Q: The target is a bacterial helix-turn-helix type 11 domain-containing protein: MELESSEKSSEKIQSLMRRNPLATIQEMATDLGVSTRAIEKQIAKLKEAGQITRIGPDKGGHWKVMASPKKI

The starting antibody Fv, numbered sequentially along each chain, is: VH: EVKLEESGGGLVQPGGSMKLSCVASGFTFSNYEVNWVRQSPEKGLDWVAEIDYPIFDYVTHYAESVKGRFTISRDDSKNSVYLQMNNLRPEDTGIYYCTPEHDGETYWGQGTLVTVSA VL: DVVMTQTPLSLPVSLGDQASISCRSSQSVLNEYGRNRLHWFLQKPGQSPKLLIYKASNRASGVPERFSGSGSGTDFTLKISRVEAEDLGVYFCSQSLDSTRTFGGGTKLEIK

Predicted structure:
Amino acid sequence: MELESSEKSSEKIQSLMRRNPLATIQEMATDLGVSTRAIEKQIAKLKEAGQITRIGPDKGGHWKVMASPKKI
Amino acid sequence: EVKLEESGGGLVQPGGSMKLSCVASGFTFSNYEVNWVRQSPEKGLDWVAEIDYPIFDYVTHYAESVKGRFTISRDDSKNSVYLQMNNLRPEDTGIYYCTPEHDGETYWGQGTLVTVSA
Amino acid sequence: DVVMTQTPLSLPVSLGDQASISCRSSQSVLNEYGRNRLHWFLQKPGQSPKLLIYKASNRASGVPERFSGSGSGTDFTLKISRVEAEDLGVYFCSQSLDSTRTFGGGTKLEIK
């Protein structure tokens, strides 16, 4: 019996951001084995969905993972 | 040595269908996004579609001119990417390249010619 | 869509000359993370395109140092410090800012 299906790619990025709100795009790309462009595309999707936001200036800022609204 | 071989092109009438294939070797194919890009004298280089990494569930994107008609897919166990083309139009004529890409670093095959003509 | 405009369309040179090719985008390809999603390709006669420069200024593997890319935002330049016969062909720029890509119309580098 499987305990859980594979974690969605968006949840992997949010998990990285929770563990390290200062994570850079390059660090996330390296950790997941993908391009920085692929991470940037995922971040854009998460921002559009209201699931993450960037706090502070481009340099020196951090990620904030928002509580996901549950849709039925 | 990186090697890409596109195939499946040929002559087809407007409204017809065709499936292109691209087989890769010499690199870890699953570490790359893959595109189809076409080239014609009239339009130059023209991006058609992309298929993302396995870890991002193979998400696809399409140029507006092909949405609803073309489907990109990949089979990483065969180091292959495909382009199913339906309802073909004369403006779809061109040389079709598969282009694996990682963060701007791109490989190009030799291309396969698709001609859509009455 | 981001429109990529290359100038000149044709660039006649003598071997050994410096060549400079311009690429202008209709909107910035410098993203909010400081990355210019702009690339350069060379298509030699009878061949497929091959990567020269990615992300504005990074030379692809095996590309000679005489090739350099510069620029940011909307204005980009590819320079060839000393043109050799093997450099002749059509040069394309492209952008990959979002999920889409667009290409410039090409610049043909040819002998005077």

A: Every structure and every effect on binding here is a computational judgment, drawn from how a predicted interface is rated, and none is measured.

Q: With H: and L: marking the antibody's heavy and light chains, and target residues unprefixed, what do L:N31R and L:E32T do?

A: The design ranks far worse. In CDR-L1, L:N31 hydrogen-bonds to E40 and L:E32 forms a salt bridge with K47. Threonine cannot supply that charge, but the variant has no reliable pose, so the cause is uncertain.

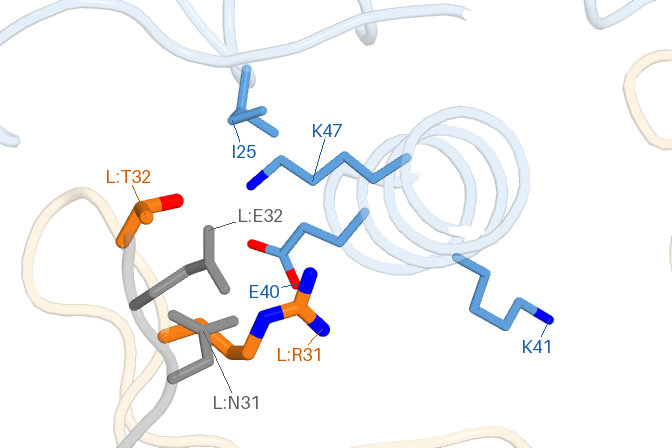
L:N31R and L:E32T overlaid on the earlier pose near E40 and K47, with old side chains gray, new ones orange and target residues blue. Dashes in these pictures mark polar contacts in a single prediction; the description keeps to bonds found in a majority of the models.

Q: What about H:F56G with L:T100L?

A: It ranks worse. H:F56 in CDR-H2 lies against S9, I13, V34, A38 and Q42, while L:T100 in CDR-L3 only grazes R37. The new pose is unsettled, though glycine presumably leaves that largely hydrophobic patch uncovered.

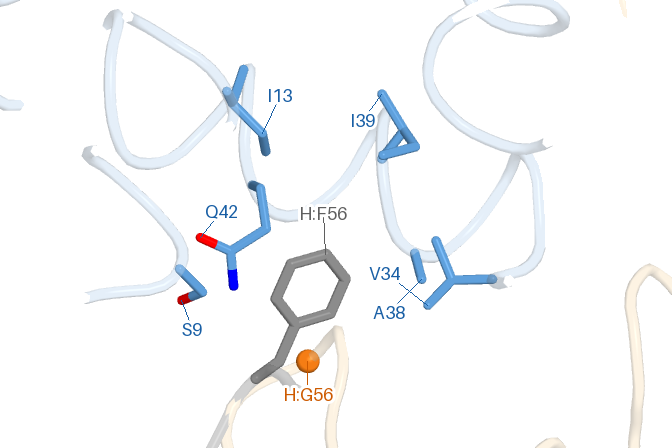
H:F56G overlaid on the earlier pose near I13, V34, A38 and Q42.

Q: And L:R35Y, L:R37Y and L:D98N together?

A: These rank worse. Both CDR-L1 arginines give up salt bridges to E40. L:Y35 also leaves I25 and T36, while L:Y37 hydrogen-bonds to E40. L:N98 keeps the backbone hydrogen bond to R37. Lost charge pairing may contribute in this setting.

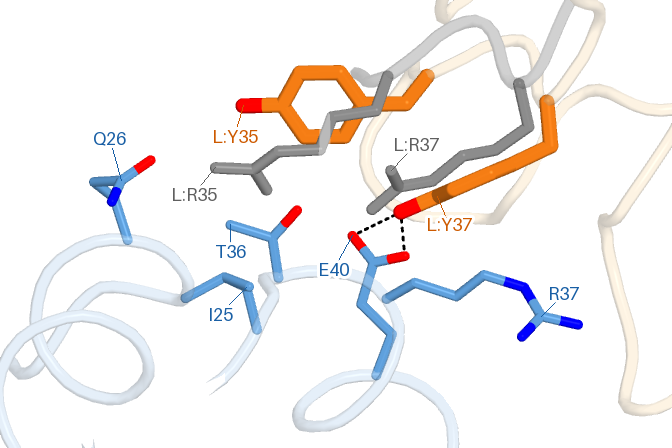
L:R35Y and L:R37Y with I25, T36, R37 and E40.

Q: How does H:D103S with L:Y33I fare?

A: Far worse than the incumbent. H:D103 in CDR-H3 hydrogen-bonds to T36 and the backbone of T36 and R37, plausibly capping a helix. L:Y33 rests on I25 and E40 and hydrogen-bonds to K47, which isoleucine's side chain cannot do. No dependable pose emerges to separate the effects.

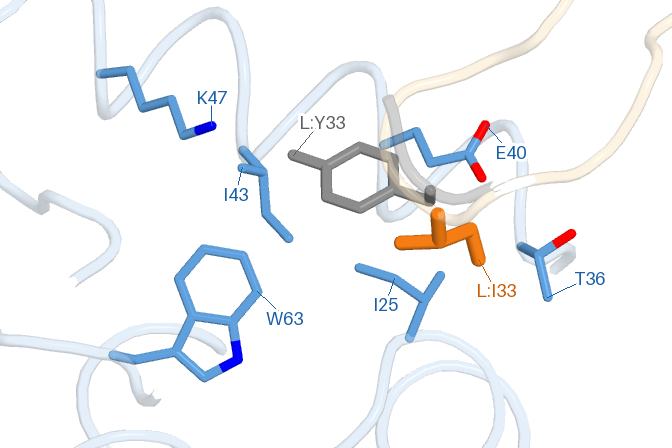
L:Y33I overlaid on the earlier pose near I25, E40 and K47.

Q: Next, H:E33Y and L:N31M?

A: The ranking is far worse. H:E33 in CDR-H1 pairs with R37 and K41, and L:N31 bonds to E40. The swaps remove a charge and a polar amide, likely a poor match for charged partners, though the resulting pose is too uncertain to tell.

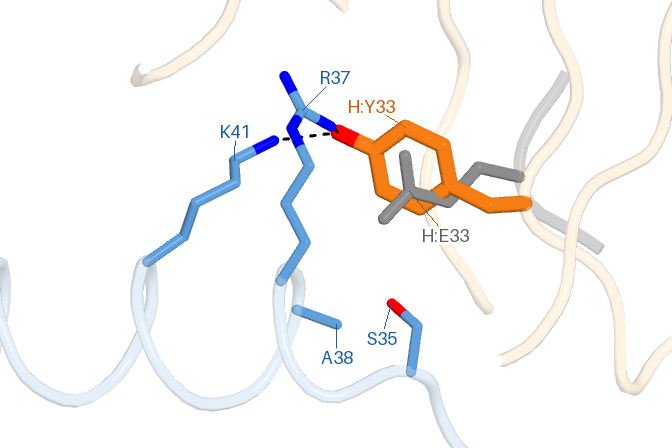
H:E33Y with S35, R37, A38 and K41.

Q: What happens with H:F56Y and L:R101D?

A: That design ranks worse. L:R101 in CDR-L3 sits close to the like-charged R37, so an acid looks attractive on paper, while tyrosine adds a hydroxyl at H:F56's hydrophobic patch. Without a trustworthy pose, neither can be singled out.

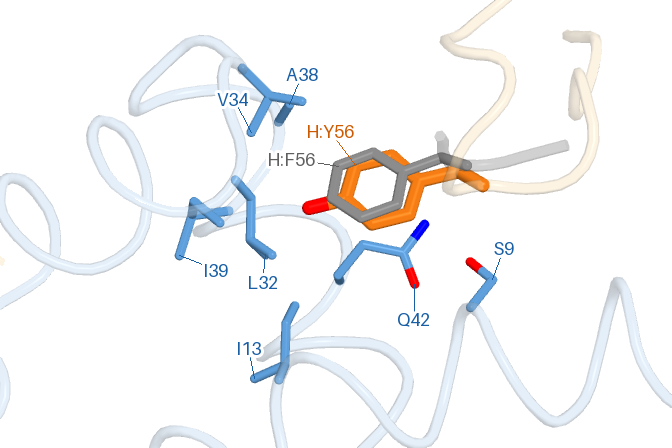
H:F56Y with I13, L32, V34, A38 and Q42.

Q: And H:H102V with L:R35Y?

A: It ranks far worse, with no clear pose. In the incumbent, H:H102 in CDR-H3 touches V34 and S35, and L:R35 pairs with E40. Valine may suit the loop around S35 poorly, but the swaps are confounded.

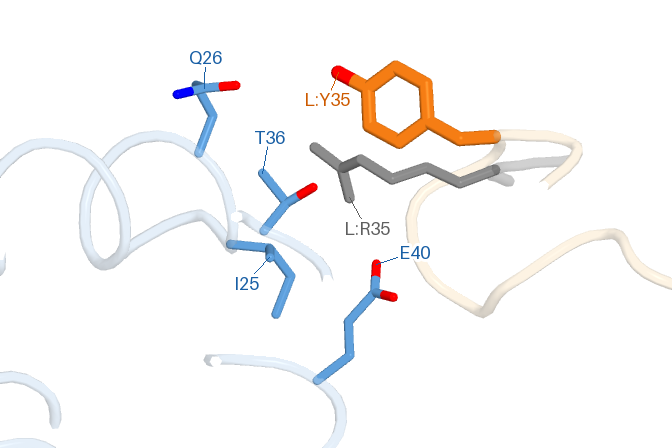
L:R35Y overlaid on the earlier pose near I25, T36 and E40.

Q: How about H:Y53W and L:D98E?

A: The pair ranks worse. H:Y53 in CDR-H2 touches V34 and A38 and hydrogen-bonds to S35, whereas tryptophan retains only A38. L:E98 preserves the backbone bond to R37, so the bulkier ring is the likelier problem.

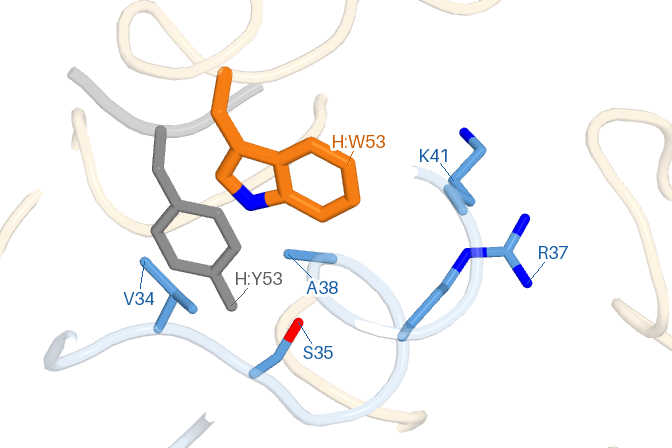
H:Y53W with V34, S35 and A38.

Q: What do H:F56V and L:R37Q give?

A: A design that ranks worse. H:V56 reaches only Q42, and L:Q37 loses the arginine's links to T36 and E40. H:D57 gains a salt bridge to K45, but H:E50 loses one to R37. Both replacements seem too small to maintain the old contacts.

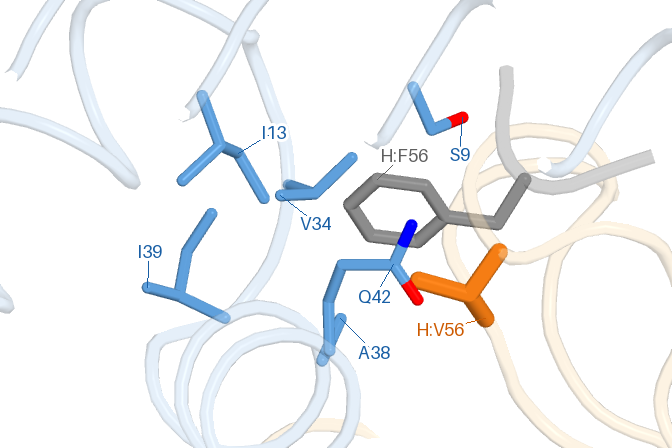
H:F56V with I13, V34, A38 and Q42.

Q: And L:N31Q with L:S99T?

A: This ranks worse. L:Q31 still hydrogen-bonds to E40 and now leans against it, while L:Y33 loses its contact there. L:T99, like the serine, only brushes R37 and K41. The longer glutamine may crowd its neighbor.

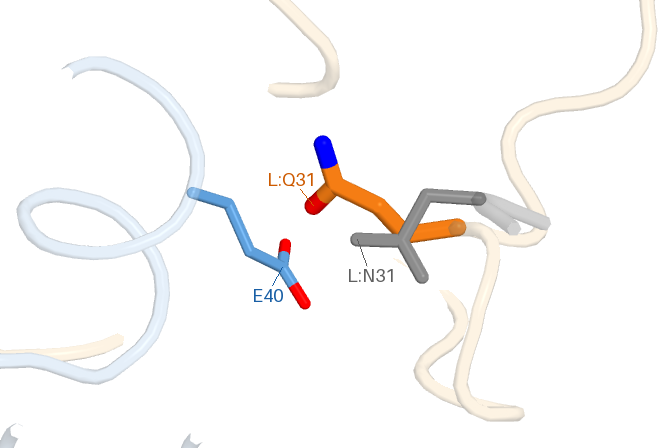
L:N31Q with E40.

Q: What about L:E32S and L:S96T?

A: Far worse is how they rank. Serine removes the charge that L:E32 offers K47, and threonine adds a branch where L:S96 in CDR-L3 nestles against R37. Either could matter, and the pose is unresolved.

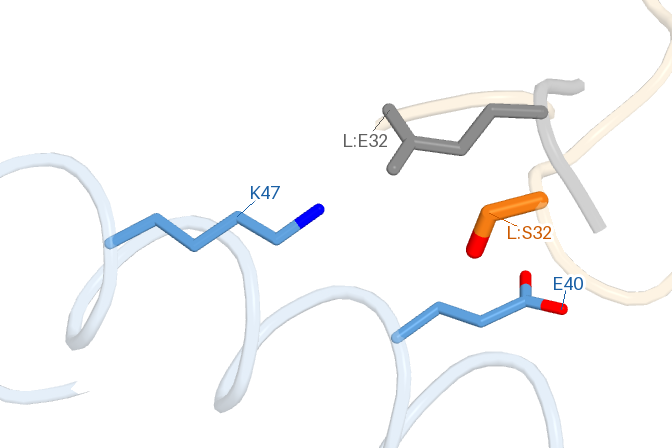
L:E32S overlaid on the earlier pose near E40 and K47.

Q: How does L:N31R do alongside L:S96G?

A: It ranks worse. L:R31 touches E40 without a hydrogen bond, and L:G96 keeps the backbone bond to R37 but stops packing there. L:R35 loses I25 and E40, while L:E32 and L:Y33 pick up D58, suggesting that CDR-L1 is displaced.

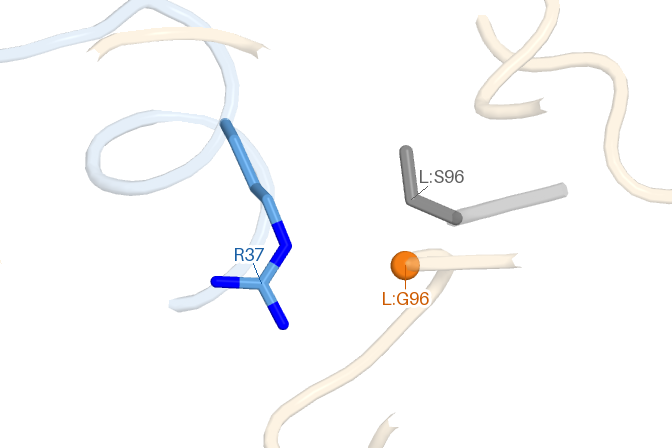
L:S96G with R37.

Q: And H:E105F, L:R35Y and L:D98N?

A: The design ranks about level, so the incumbent stays. H:105 has no lasting target contact in either form. L:Y35 keeps I25 while giving up T36 and E40, and L:N98 retains the backbone bond to R37. That salt bridge to E40 appears dispensable here.

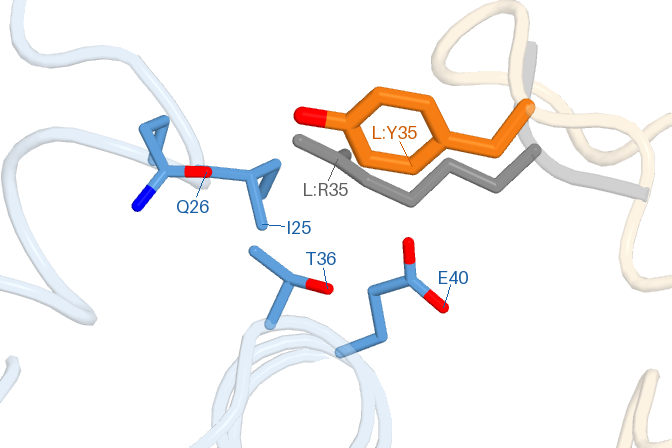
L:R35Y with I25, T36 and E40.

Q: What comes of L:N31S with L:R37Y?

A: It ranks better and becomes the incumbent. L:S31 keeps the hydrogen bond to E40. L:Y37 trades a salt bridge for hydrogen bonds to E40 and the R37 backbone, keeps the bond to T36, and lies against R37 and E40. L:Y33 gains I43, and L:K55 bonds to T36. A compact serine may leave room for the ring, though neither swap is tested alone.

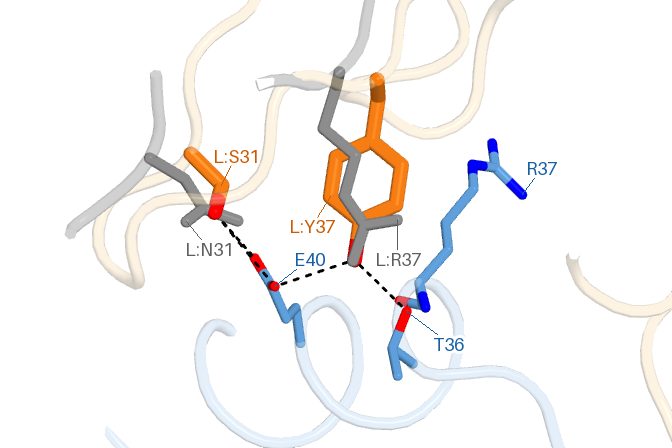
L:N31S and L:R37Y with T36, R37 and E40.

Q: On that background, what about H:Y53V, H:H102Q and L:D98N?

A: They rank better, and all carry forward. Where histidine touches only V34 in the incumbent, H:Q102 also contacts S35 and hydrogen-bonds to the backbone of G33 and S35. H:V53 keeps V34 but gives up A38 and S35, while H:E33 gains a bond to S35. L:N98 holds the same backbone bond. A closer fit to the target's loop is a plausible shared explanation.

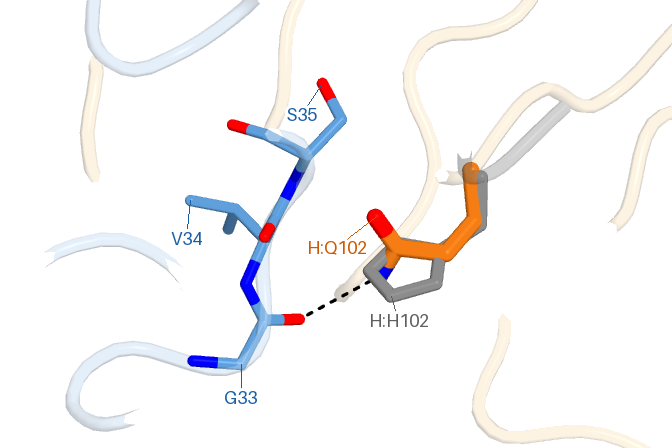
H:H102Q with G33, V34 and S35.

Q: Then H:Q102N with L:R35Y?

A: This ranks better and takes over as incumbent. The shorter H:N102 preserves glutamine's contacts, L:Y35 keeps I25 but drops T36 and E40, and H:I55 loses V34. The contacts do not explain the gain. The design now includes L:R35Y, L:R37Y and L:D98N, which together rank worse on the starting sequence, so context evidently matters.

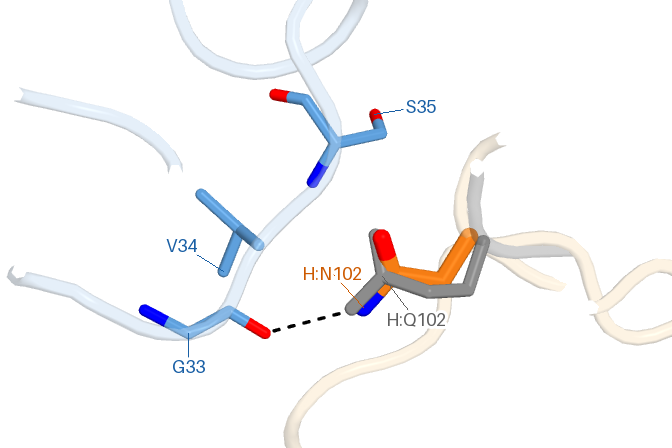
H:Q102N with G33, V34 and S35.

Q: What do L:N98M and L:T100E change?

A: The ranking is essentially unchanged, and neither is kept. L:M98 makes the same backbone bond to R37, which probably explains why the side chain matters little. L:E100 has no persistent contact, where threonine only skims R37.

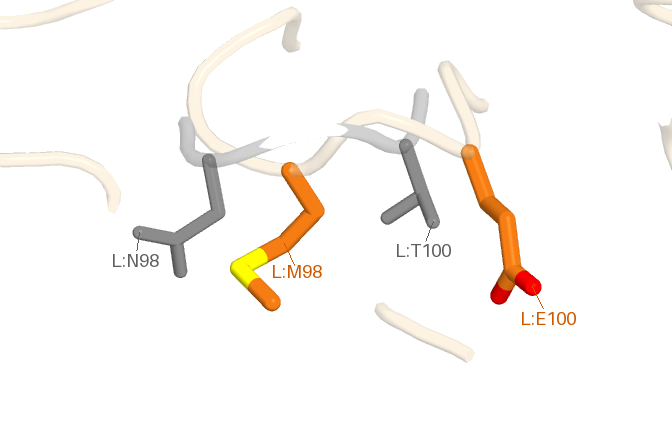
L:N98M and L:T100E, with no target residue near enough to draw.

Q: And H:N102V with L:S96M?

A: It ranks worse. H:V102 loses the hydrogen bonds to G33 and S35 and the contact with V34, while L:M96 keeps serine's contacts with R37. The missing amide is the likelier cause, consistent with the earlier valine design.

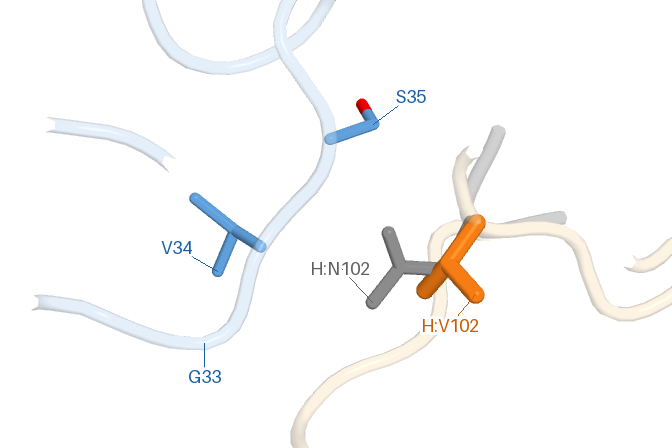
H:N102V with G33, V34 and S35.

Q: Which design is best overall?

A: The incumbent, carrying H:Y53V, H:H102N, L:N31S, L:R35Y, L:R37Y and L:D98N. It ranks far better than the start, with a confidently predicted interface: VH: EVKLEESGGGLVQPGGSMKLSCVASGFTFSNYEVNWVRQSPEKGLDWVAEIDVPIFDYVTHYAESVKGRFTISRDDSKNSVYLQMNNLRPEDTGIYYCTPENDGETYWGQGTLVTVSA VL: DVVMTQTPLSLPVSLGDQASISCRSSQSVLSEYGYNYLHWFLQKPGQSPKLLIYKASNRASGVPERFSGSGSGTDFTLKISRVEAEDLGVYFCSQSLNSTRTFGGGTKLEIK

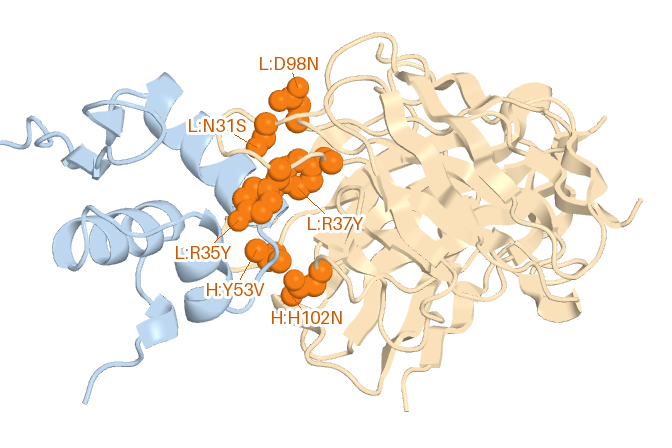
The final complex, with the target pale blue, the binder pale orange and side chains that differ from the start as orange spheres.

Q: What does this target want from a binder?

A: The predictions favor acids facing its basic residues: H:E33 and H:E50 at R37 and K41, H:D52 at K41, and L:E32 at K47. They favor phenylalanine at H:56 over I13, L32, A38 and I39, with a compact H:V53 on V34. An amide at H:102 suits the backbone of G33 and S35, and H:D103 engages T36.

Around I25 and E40, they favor a small polar L:S31 and tyrosines at L:33, L:35 and L:37, the last two depending on context. Serine suits L:96, whereas L:98 binds through its backbone and appears tolerant.

Since the swaps come in combinations, the cautions are inferences. The predictions argue against neutralizing H:E33, H:D103 or L:E32, replacing H:F56 or L:Y33, lengthening L:31, enlarging H:53, or putting valine at H:102.